Student: How does a binder grip a surface where hydrophobic side chains lie among acidic ones, covering the former without stranding the charges? The target is a DUF2795 domain-containing protein.

Its sequence is: MTESAIPGESIDLQIADVLSGVTYPLNKDALVDAAREAGASNEVLSMLDGLPEQDYADIESVTKLIGSNFGPGLGI

The starting minibinder, 71 residues long, is: SLSEREKREIAYRIMERLEEIAREEAGSPRVARVFRRIINKSREKGKSYKSLKTLAMIMMRTTIRLLRAAQ

Folding the sequences together gives this model.
């Protein structure tokens, strides 16, 4: 299929990579700065920059605002 | 019920299994490297179970997409 190759780091995965490396709480600007430092794509930077300007207490609070595909809580 | 430590241990085991699957079954060493980086950063930062659960979910979705693409 024309989209058979998964991009090396999908947007979802880039966000997980960034979020795993930061300490909470942090605000939107600090999150964008961390993503830039980690080398995130311009698409990821734009998504994070579009988040509400507030403090984020944990990874889930960020991911639930980014998109439905992240979903709250994994039943582990 | 499980303690926070036990939940974190389970989450890490799931994440490491997902790294293995991405590398071995999906044939994606690039994604597996990113998974390993996420695991290592999570350990360094002492991520809570709540955080690990969210990270593991993202990794699981990625793994499923890779496996479907490999069909």
């Amino acid at each position: 299929m024309t989209e058979s190759a998964i991009p090396g780091e999908s947007i979802d995965l880039q966000i997980a990579d960034v979020l795993s490396g930061v300490t909470y709480p942090l605000n939107k600007d600090a999150l964008v700065d961390a993503a830039r430092e980690a080398g995130a794509s311009n698409e990821v930077l734009s998504m994070l920059d579009g988040l509400p300007e507030q403090d984020y207490a944990d990874i889930e609070s960020v991911t639930k605002l980014i998109g439905s595909n992240f979903g709250p809580g994994l039943g582990i | 019920s499980l303690s926070e430590r036990e939940k974190r241990e389970i989450a890490y085991r799931i994440m490491e299994r997902l790294e293995e699957i991405a590398r071995e079954e999906a044939g994606s060493p690039r994604v597996a490297r990113v998974f390993r980086r996420i695991i290592n950063k999570s350990r360094e930062k002492g991520k809570s179970y709540k955080s690990l659960k969210t990270l593991a979910m993202i990794m699981m979705r990625t793994t499923i997409r890779l496996l479907r693409a490999a069909q």

Tutor: Every structure here is computed, and every judgment of binding comes from a prediction about the interface, not a measurement. The binder starts with its second and third helices against the target. Its Val34, Phe35, Ile38, Leu55 and Ile58 cover a patch around target Leu13, Ala16 and Ile59. Around that patch, binder Arg30 pairs with target Glu9, Arg37 and Lys41 with Asp17, Lys50 with Asp58, and Arg65 with Asp12. This design is the reference until a variant improves on it.

Student: What happens with valine in place of Lys53, in the binder's third helix?

Tutor: Predicted affinity is about the same, so the reference stays. Neither side chain keeps a lasting contact with the target. The salt bridges to target Glu9 and Asp58 disappear, which suggests that the design does not depend heavily on them.

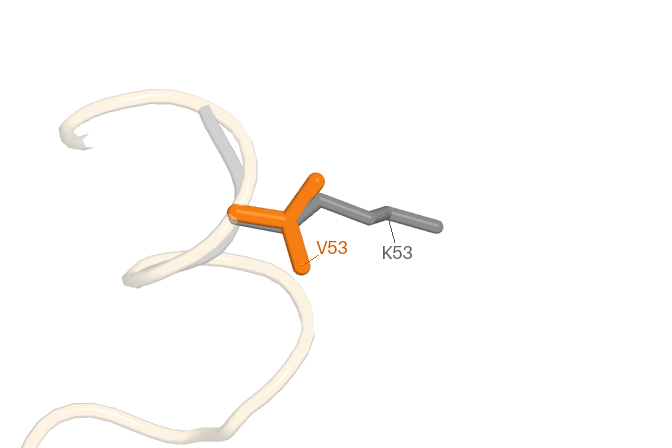
Valine in place of binder Lys53, old side chain gray and new orange, with no target residue (blue elsewhere) near enough to draw. These views use one predicted model apiece and draw its polar contacts as dashes; the text goes by what most predictions agree on, which may be fewer bonds.

Student: What about tyrosine in place of Lys45, arginine in place of Ile58 and phenylalanine in place of Thr62, all together?

Tutor: This is expected to be a much weaker binder, and it is dropped. In the reference, binder Lys45 on the second helix rests on target Gly21. On the third, Ile58 lies against target Asp12 and Ala16, and Thr62 grazes target Ser10 and Leu13. The variant cannot be placed reliably, so its contacts are unknown. Burying a charge or adding bulk could be responsible, but no single replacement can be blamed.

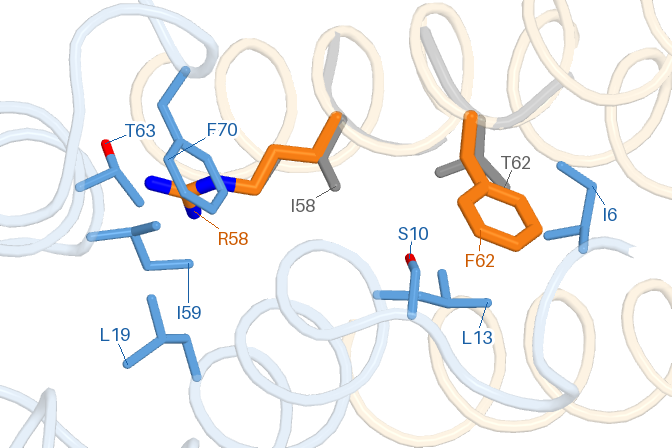
Arginine in place of binder Ile58 and phenylalanine in place of Thr62, overlaid on the earlier pose near target Ser10, Leu13 and Ile59.

Student: And phenylalanine in place of Arg61, also in the third helix?

Tutor: Predicted affinity decreases sharply, so arginine stays. It only brushes target Asn69 and Phe70, and the variant has no dependable bound arrangement. Losing a positive charge near an acidic target may matter, but those light contacts do not explain so large a loss.

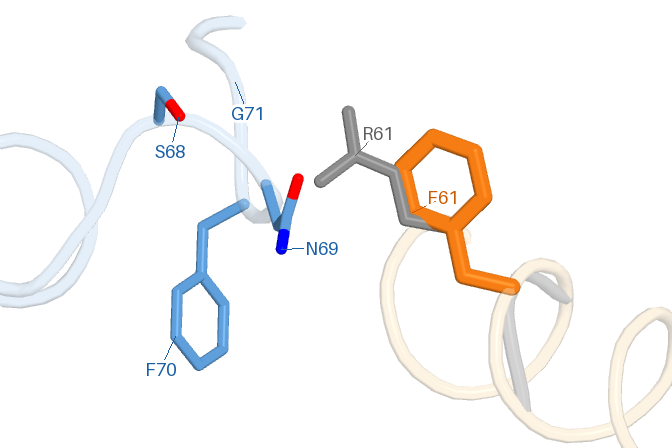
Phenylalanine in place of binder Arg61, overlaid on the earlier pose beside target Ser68, Asn69, Phe70 and Gly71.

Student: What does glutamate in place of Lys53 do?

Tutor: The variant is predicted to bind more tightly and becomes the reference. Where lysine has no stable partner, glutamate lies against target Gly73 and Leu74 and hydrogen-bonds to the Leu74 backbone. Binder Lys7 and Ile14 also gain contacts, with target Ile76 and Leu74 respectively. A carboxylate can accept a backbone hydrogen bond, unlike the lysine or valine side chain, which may be how it engages the target's tail.

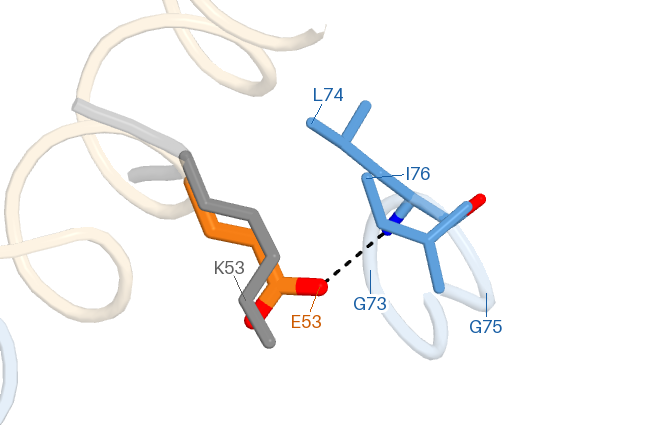
Glutamate in place of binder Lys53, with target Gly73, Leu74, Gly75 and Ile76.

Student: Suppose the binder has methionine in place of Arg37, glutamine in place of Lys41 and serine in place of Arg65?

Tutor: It is predicted to bind more weakly and is set aside. On the second helix, Met37 hardly reaches target Asp17, losing arginine's salt bridge there and its contacts with target Ser4. Gln41 also gives up a bridge to Asp17, though it hydrogen-bonds to that residue and to target Ser20. On the third helix, Ser65 loses the bridge to target Asp12. Removing these charge pairs probably causes the decline, but their separate shares are unknown.

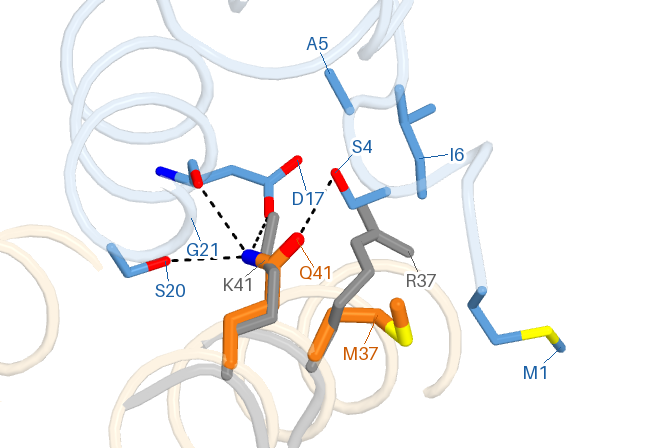
Methionine in place of binder Arg37 and glutamine in place of Lys41, with target Ser4, Asp17, Ser20 and Gly21.

Student: How does asparagine in place of Ser51 fare?

Tutor: Predicted affinity increases, and the replacement is carried forward. Serine, early in the binder's third helix, simply touches target Ile59. Asparagine contacts both Asp58 and Ile59 of the target and hydrogen-bonds to the Ile59 backbone. Its amide seems to supply the reach that serine lacks. The gain comes despite losses elsewhere, including binder Arg30's bridge to target Glu9.

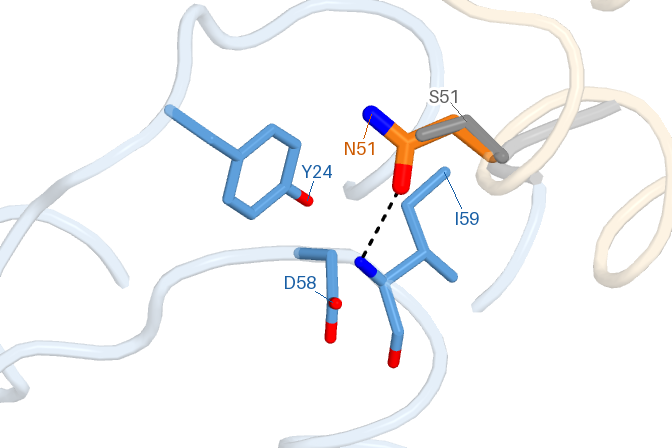
Asparagine in place of binder Ser51, with target Tyr24, Asp58 and Ile59.

Student: What about valine in place of Lys47, in the loop between the binder's second and third helices?

Tutor: That is expected to be a weaker binder, so the reference holds. Lysine lies along target Ser20 and hydrogen-bonds to the backbone of Ser20 and Val22. Valine only skims Ser20, and binder Ile38 and Lys41 lose some packing too. A short, branched side chain probably cannot span this gap.

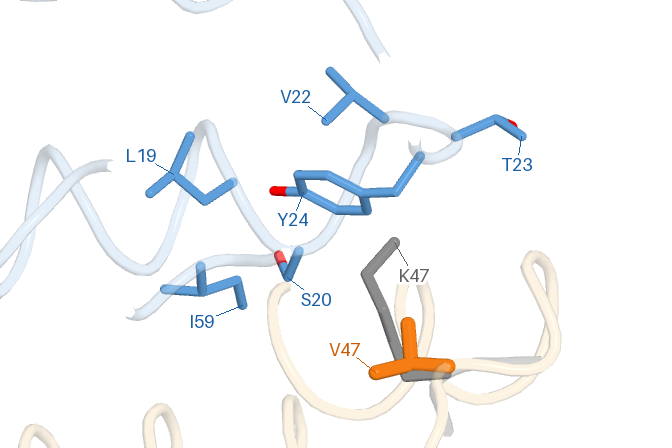
Valine in place of binder Lys47, with target Ser20, Val22 and Tyr24.

Student: And threonine in place of Lys41, by itself?

Tutor: Predicted affinity hardly changes, and lysine stays. Threonine loses the salt bridge and backbone hydrogen bond to target Asp17, keeping only faint contact with target Ser20 and Gly21. The contacts alone would suggest a penalty. Perhaps binder Arg37 is partner enough for Asp17.

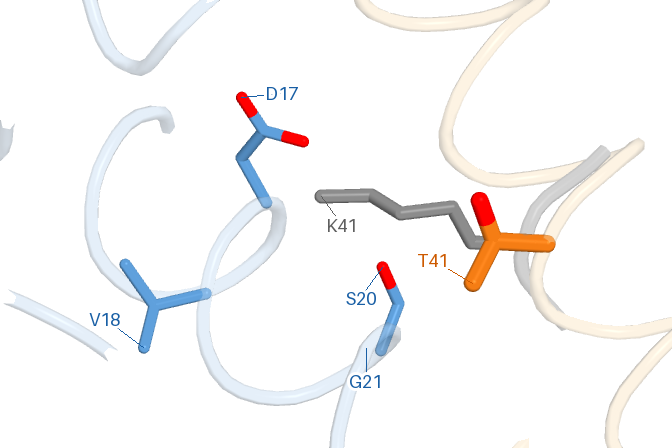
Threonine in place of binder Lys41, with target Asp17, Ser20 and Gly21.

Student: What comes of valine in place of the binder's Thr63?

Tutor: It is predicted to bind about as tightly and is not kept. Neither of these similarly sized residues engages the target from this third-helix position. The binder shifts and its Thr54 meets target Glu60, without evident benefit.

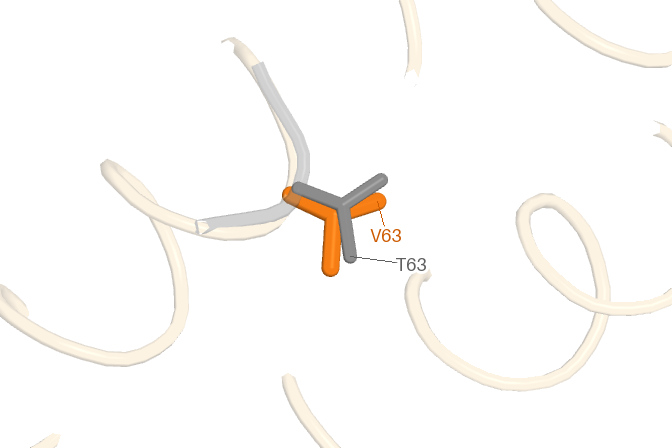
Valine in place of binder Thr63, with no target residue close enough to show.

Student: How about arginine in place of Lys45?

Tutor: Expected binding is similar, so the reference is unchanged. Both residues rest on target Gly21, and arginine adds hydrogen bonds to that backbone and to target Thr23. Such bonds may do little more than replace those made with water.

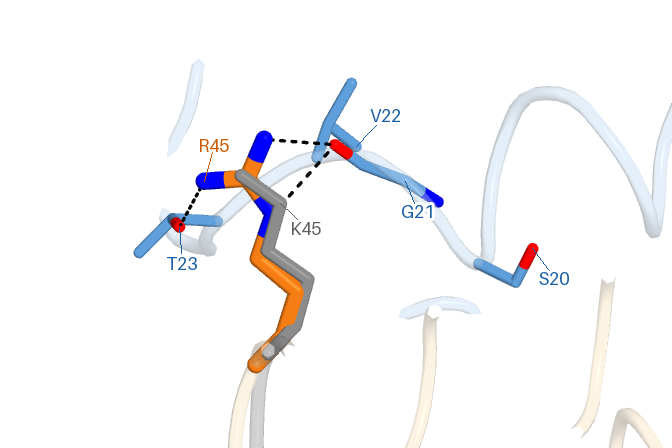
Arginine in place of binder Lys45, with target Gly21, Val22 and Thr23.

Student: And arginine in place of Leu2?

Tutor: Predicted affinity stays level, and leucine remains. This position is in the binder's opening loop, where neither side chain has a regular target partner.

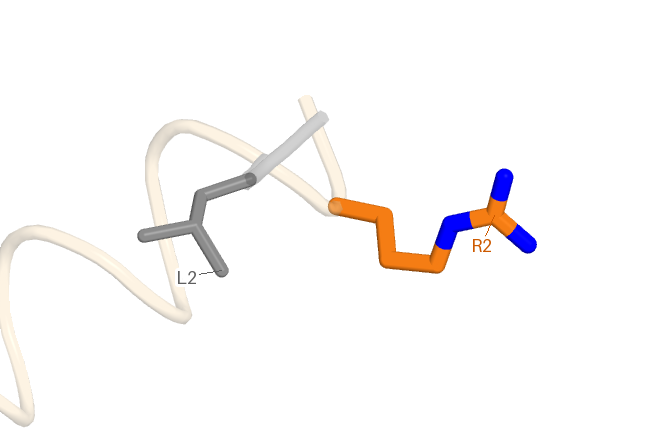
Arginine in place of binder Leu2, the old binder overlaid on the new pose, with no target residue nearby.

Student: What does glutamine in place of Ala69 do?

Tutor: Predicted binding is much the same, so alanine stays. Near the end of the binder's third helix, neither the methyl group nor the longer amide settles against the target.

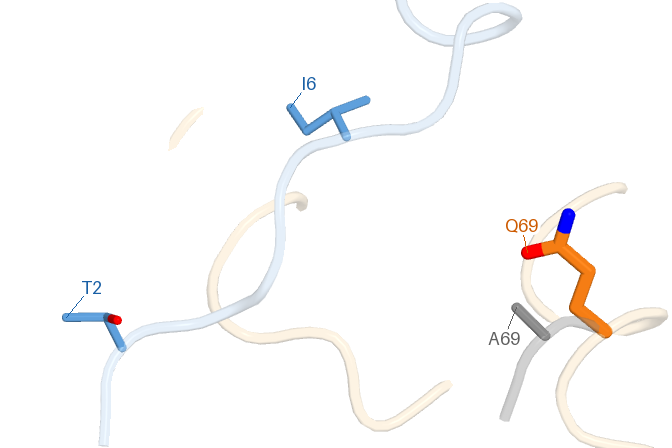
Glutamine in place of binder Ala69, with target Thr2 and Ile6.

Student: What about arginine in place of Lys50?

Tutor: It is expected to be a comparable binder and is not adopted. From the start of the third helix, either residue touches target Asp58 and forms salt bridges with Asp58 and Glu60. The two cations appear interchangeable here.

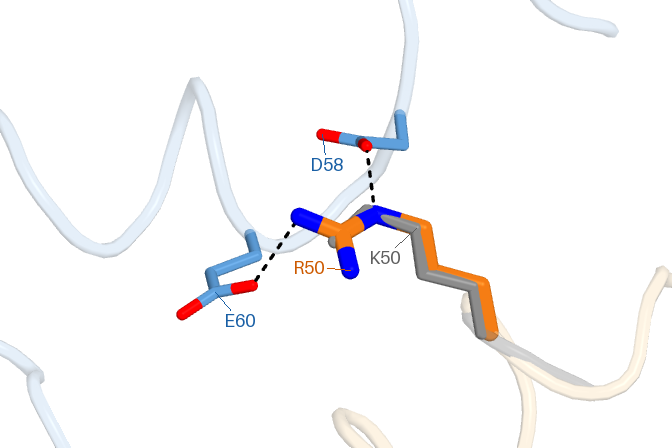
Arginine in place of binder Lys50, with target Asp58 and Glu60.

Student: And methionine in place of Ile10, in the binder's first helix?

Tutor: Predicted affinity is essentially unchanged, and the reference stands. Isoleucine touches target Ile76, while methionine makes no persistent contact, so that touch on the target's last residue seems to count for little.

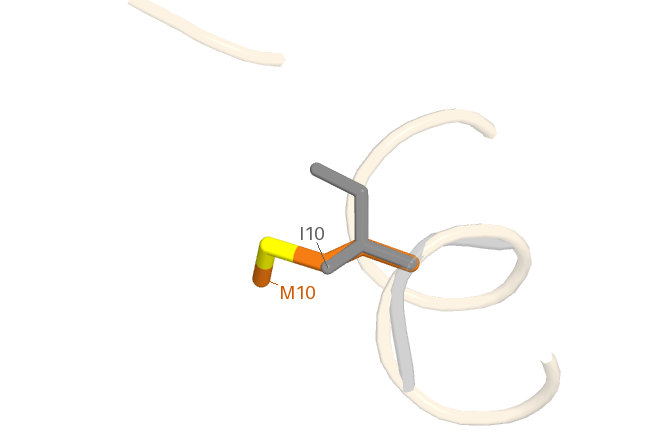
Methionine in place of binder Ile10, the old binder overlaid on the new pose, with no target residue in drawing range.

Student: What happens with tryptophan in place of Asn51?

Tutor: The variant is predicted to bind far more weakly, so asparagine is retained. Tryptophan reaches target Leu19 and Tyr24 as well as Asp58 and Ile59. However, the hydrogen bond to the Ile59 backbone goes, and binder Leu55 loses contact with Ile59. The large ring plausibly disturbs a close fit, even while touching more of the target.

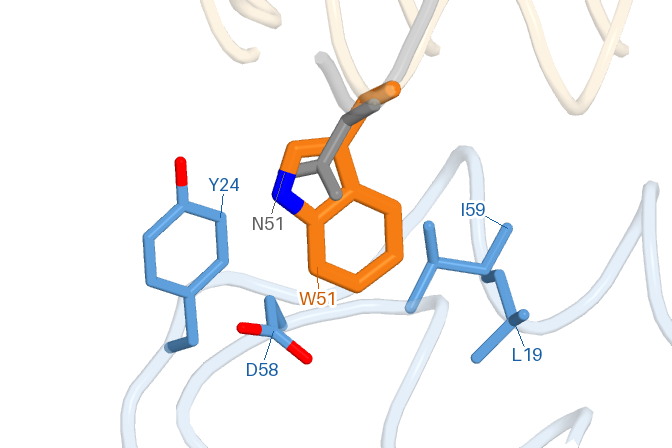
Tryptophan in place of binder Asn51, with target Leu19, Tyr24, Asp58 and Ile59.

Student: And phenylalanine in place of Lys47?

Tutor: Predicted affinity holds steady, leaving the reference as it is. Lysine's backbone hydrogen bonds vanish, but the ring lies against target Ser20, Tyr24 and Ile59, and binder Lys45 gains contacts with target Val22 and Thr23. This packing may compensate in a way the shorter valine cannot.

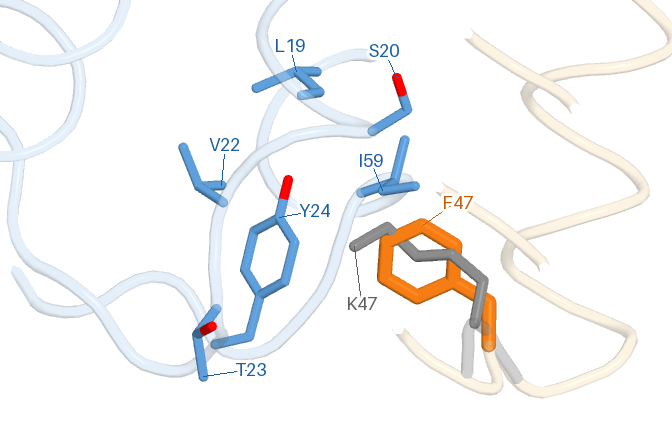
Phenylalanine in place of binder Lys47, with target Ser20, Tyr24 and Ile59.

Student: What about histidine in place of Lys47, histidine in place of Lys50 and isoleucine in place of Thr62?

Tutor: This is expected to be a stronger binder and becomes the reference. His47 keeps the hydrogen bond to the target's Ser20 backbone, loses the one to Val22 and adds contact with Tyr24. His50 exchanges salt bridges for packing against target Asp58 and Glu60 and a hydrogen bond to Glu60. Ile62 sits against target Asp12 and Leu13, where threonine only grazes Leu13. The binder also shifts, regaining its Arg30 bridge to target Glu9 and losing one from its Arg61 to target Asp12. Fuller packing may explain the gain, but no replacement is tested alone.

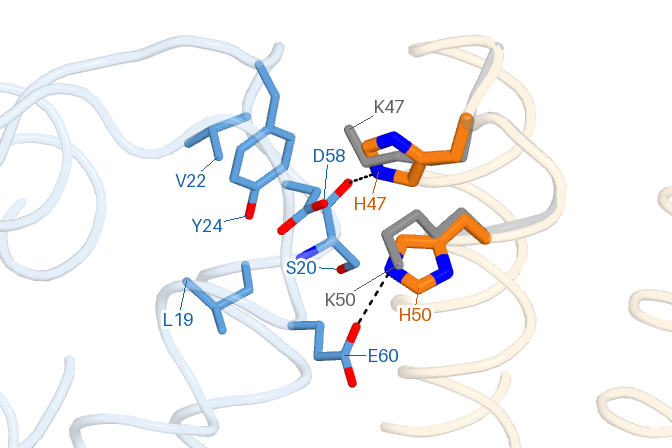
Histidines in place of binder Lys47 and Lys50, the old binder overlaid on the new pose, with target Ser20, Tyr24, Asp58 and Glu60.

Student: Which design is best overall?

Tutor: That one, with His47, His50, Asn51, Glu53 and Ile62. It is predicted to bind far more tightly than the start, and its interface is modelled with confidence.

Its sequence is: SLSEREKREIAYRIMERLEEIAREEAGSPRVARVFRRIINKSREKGHSYHNLETLAMIMMRITIRLLRAAQ

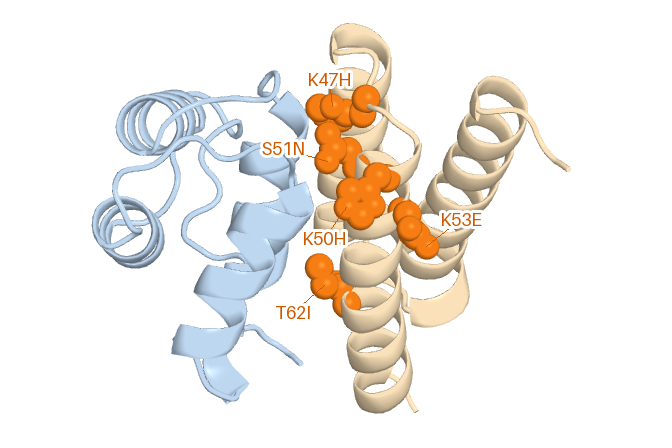
The final complex, target pale blue and binder pale orange, with side chains that differ from the start as orange spheres.

Student: So what does this target want from a binder?

Tutor: The predictions favor a hydrophobic center, with binder Val31, Val34, Phe35, Ile38, Leu55 and Ile62 covering target Leu13, Ala16 and Ile59. Around it they favor cations facing target Asp17 and Asp12, supplied by binder Arg37, Lys41 and Arg65, although Lys41 alone appears dispensable.

The clearest single gains come with hydrogen bonds to the target's backbone, from asparagine at binder position 51 and glutamate at 53, though the glutamate's hold on the tail is not among the final contacts. Position 47 seems to need enough reach to hydrogen-bond or lay a ring against the target. Histidines at 47 and 50 and isoleucine at 62 are supported only as a set.

The predictions disfavor tryptophan at 51, valine at 47, phenylalanine at 61, removing the charges at 37, 41 and 65 together, and combining tyrosine at 45 with arginine at 58 and phenylalanine at 62. Where neither the old nor the new side chain engages the target, predicted affinity barely moves.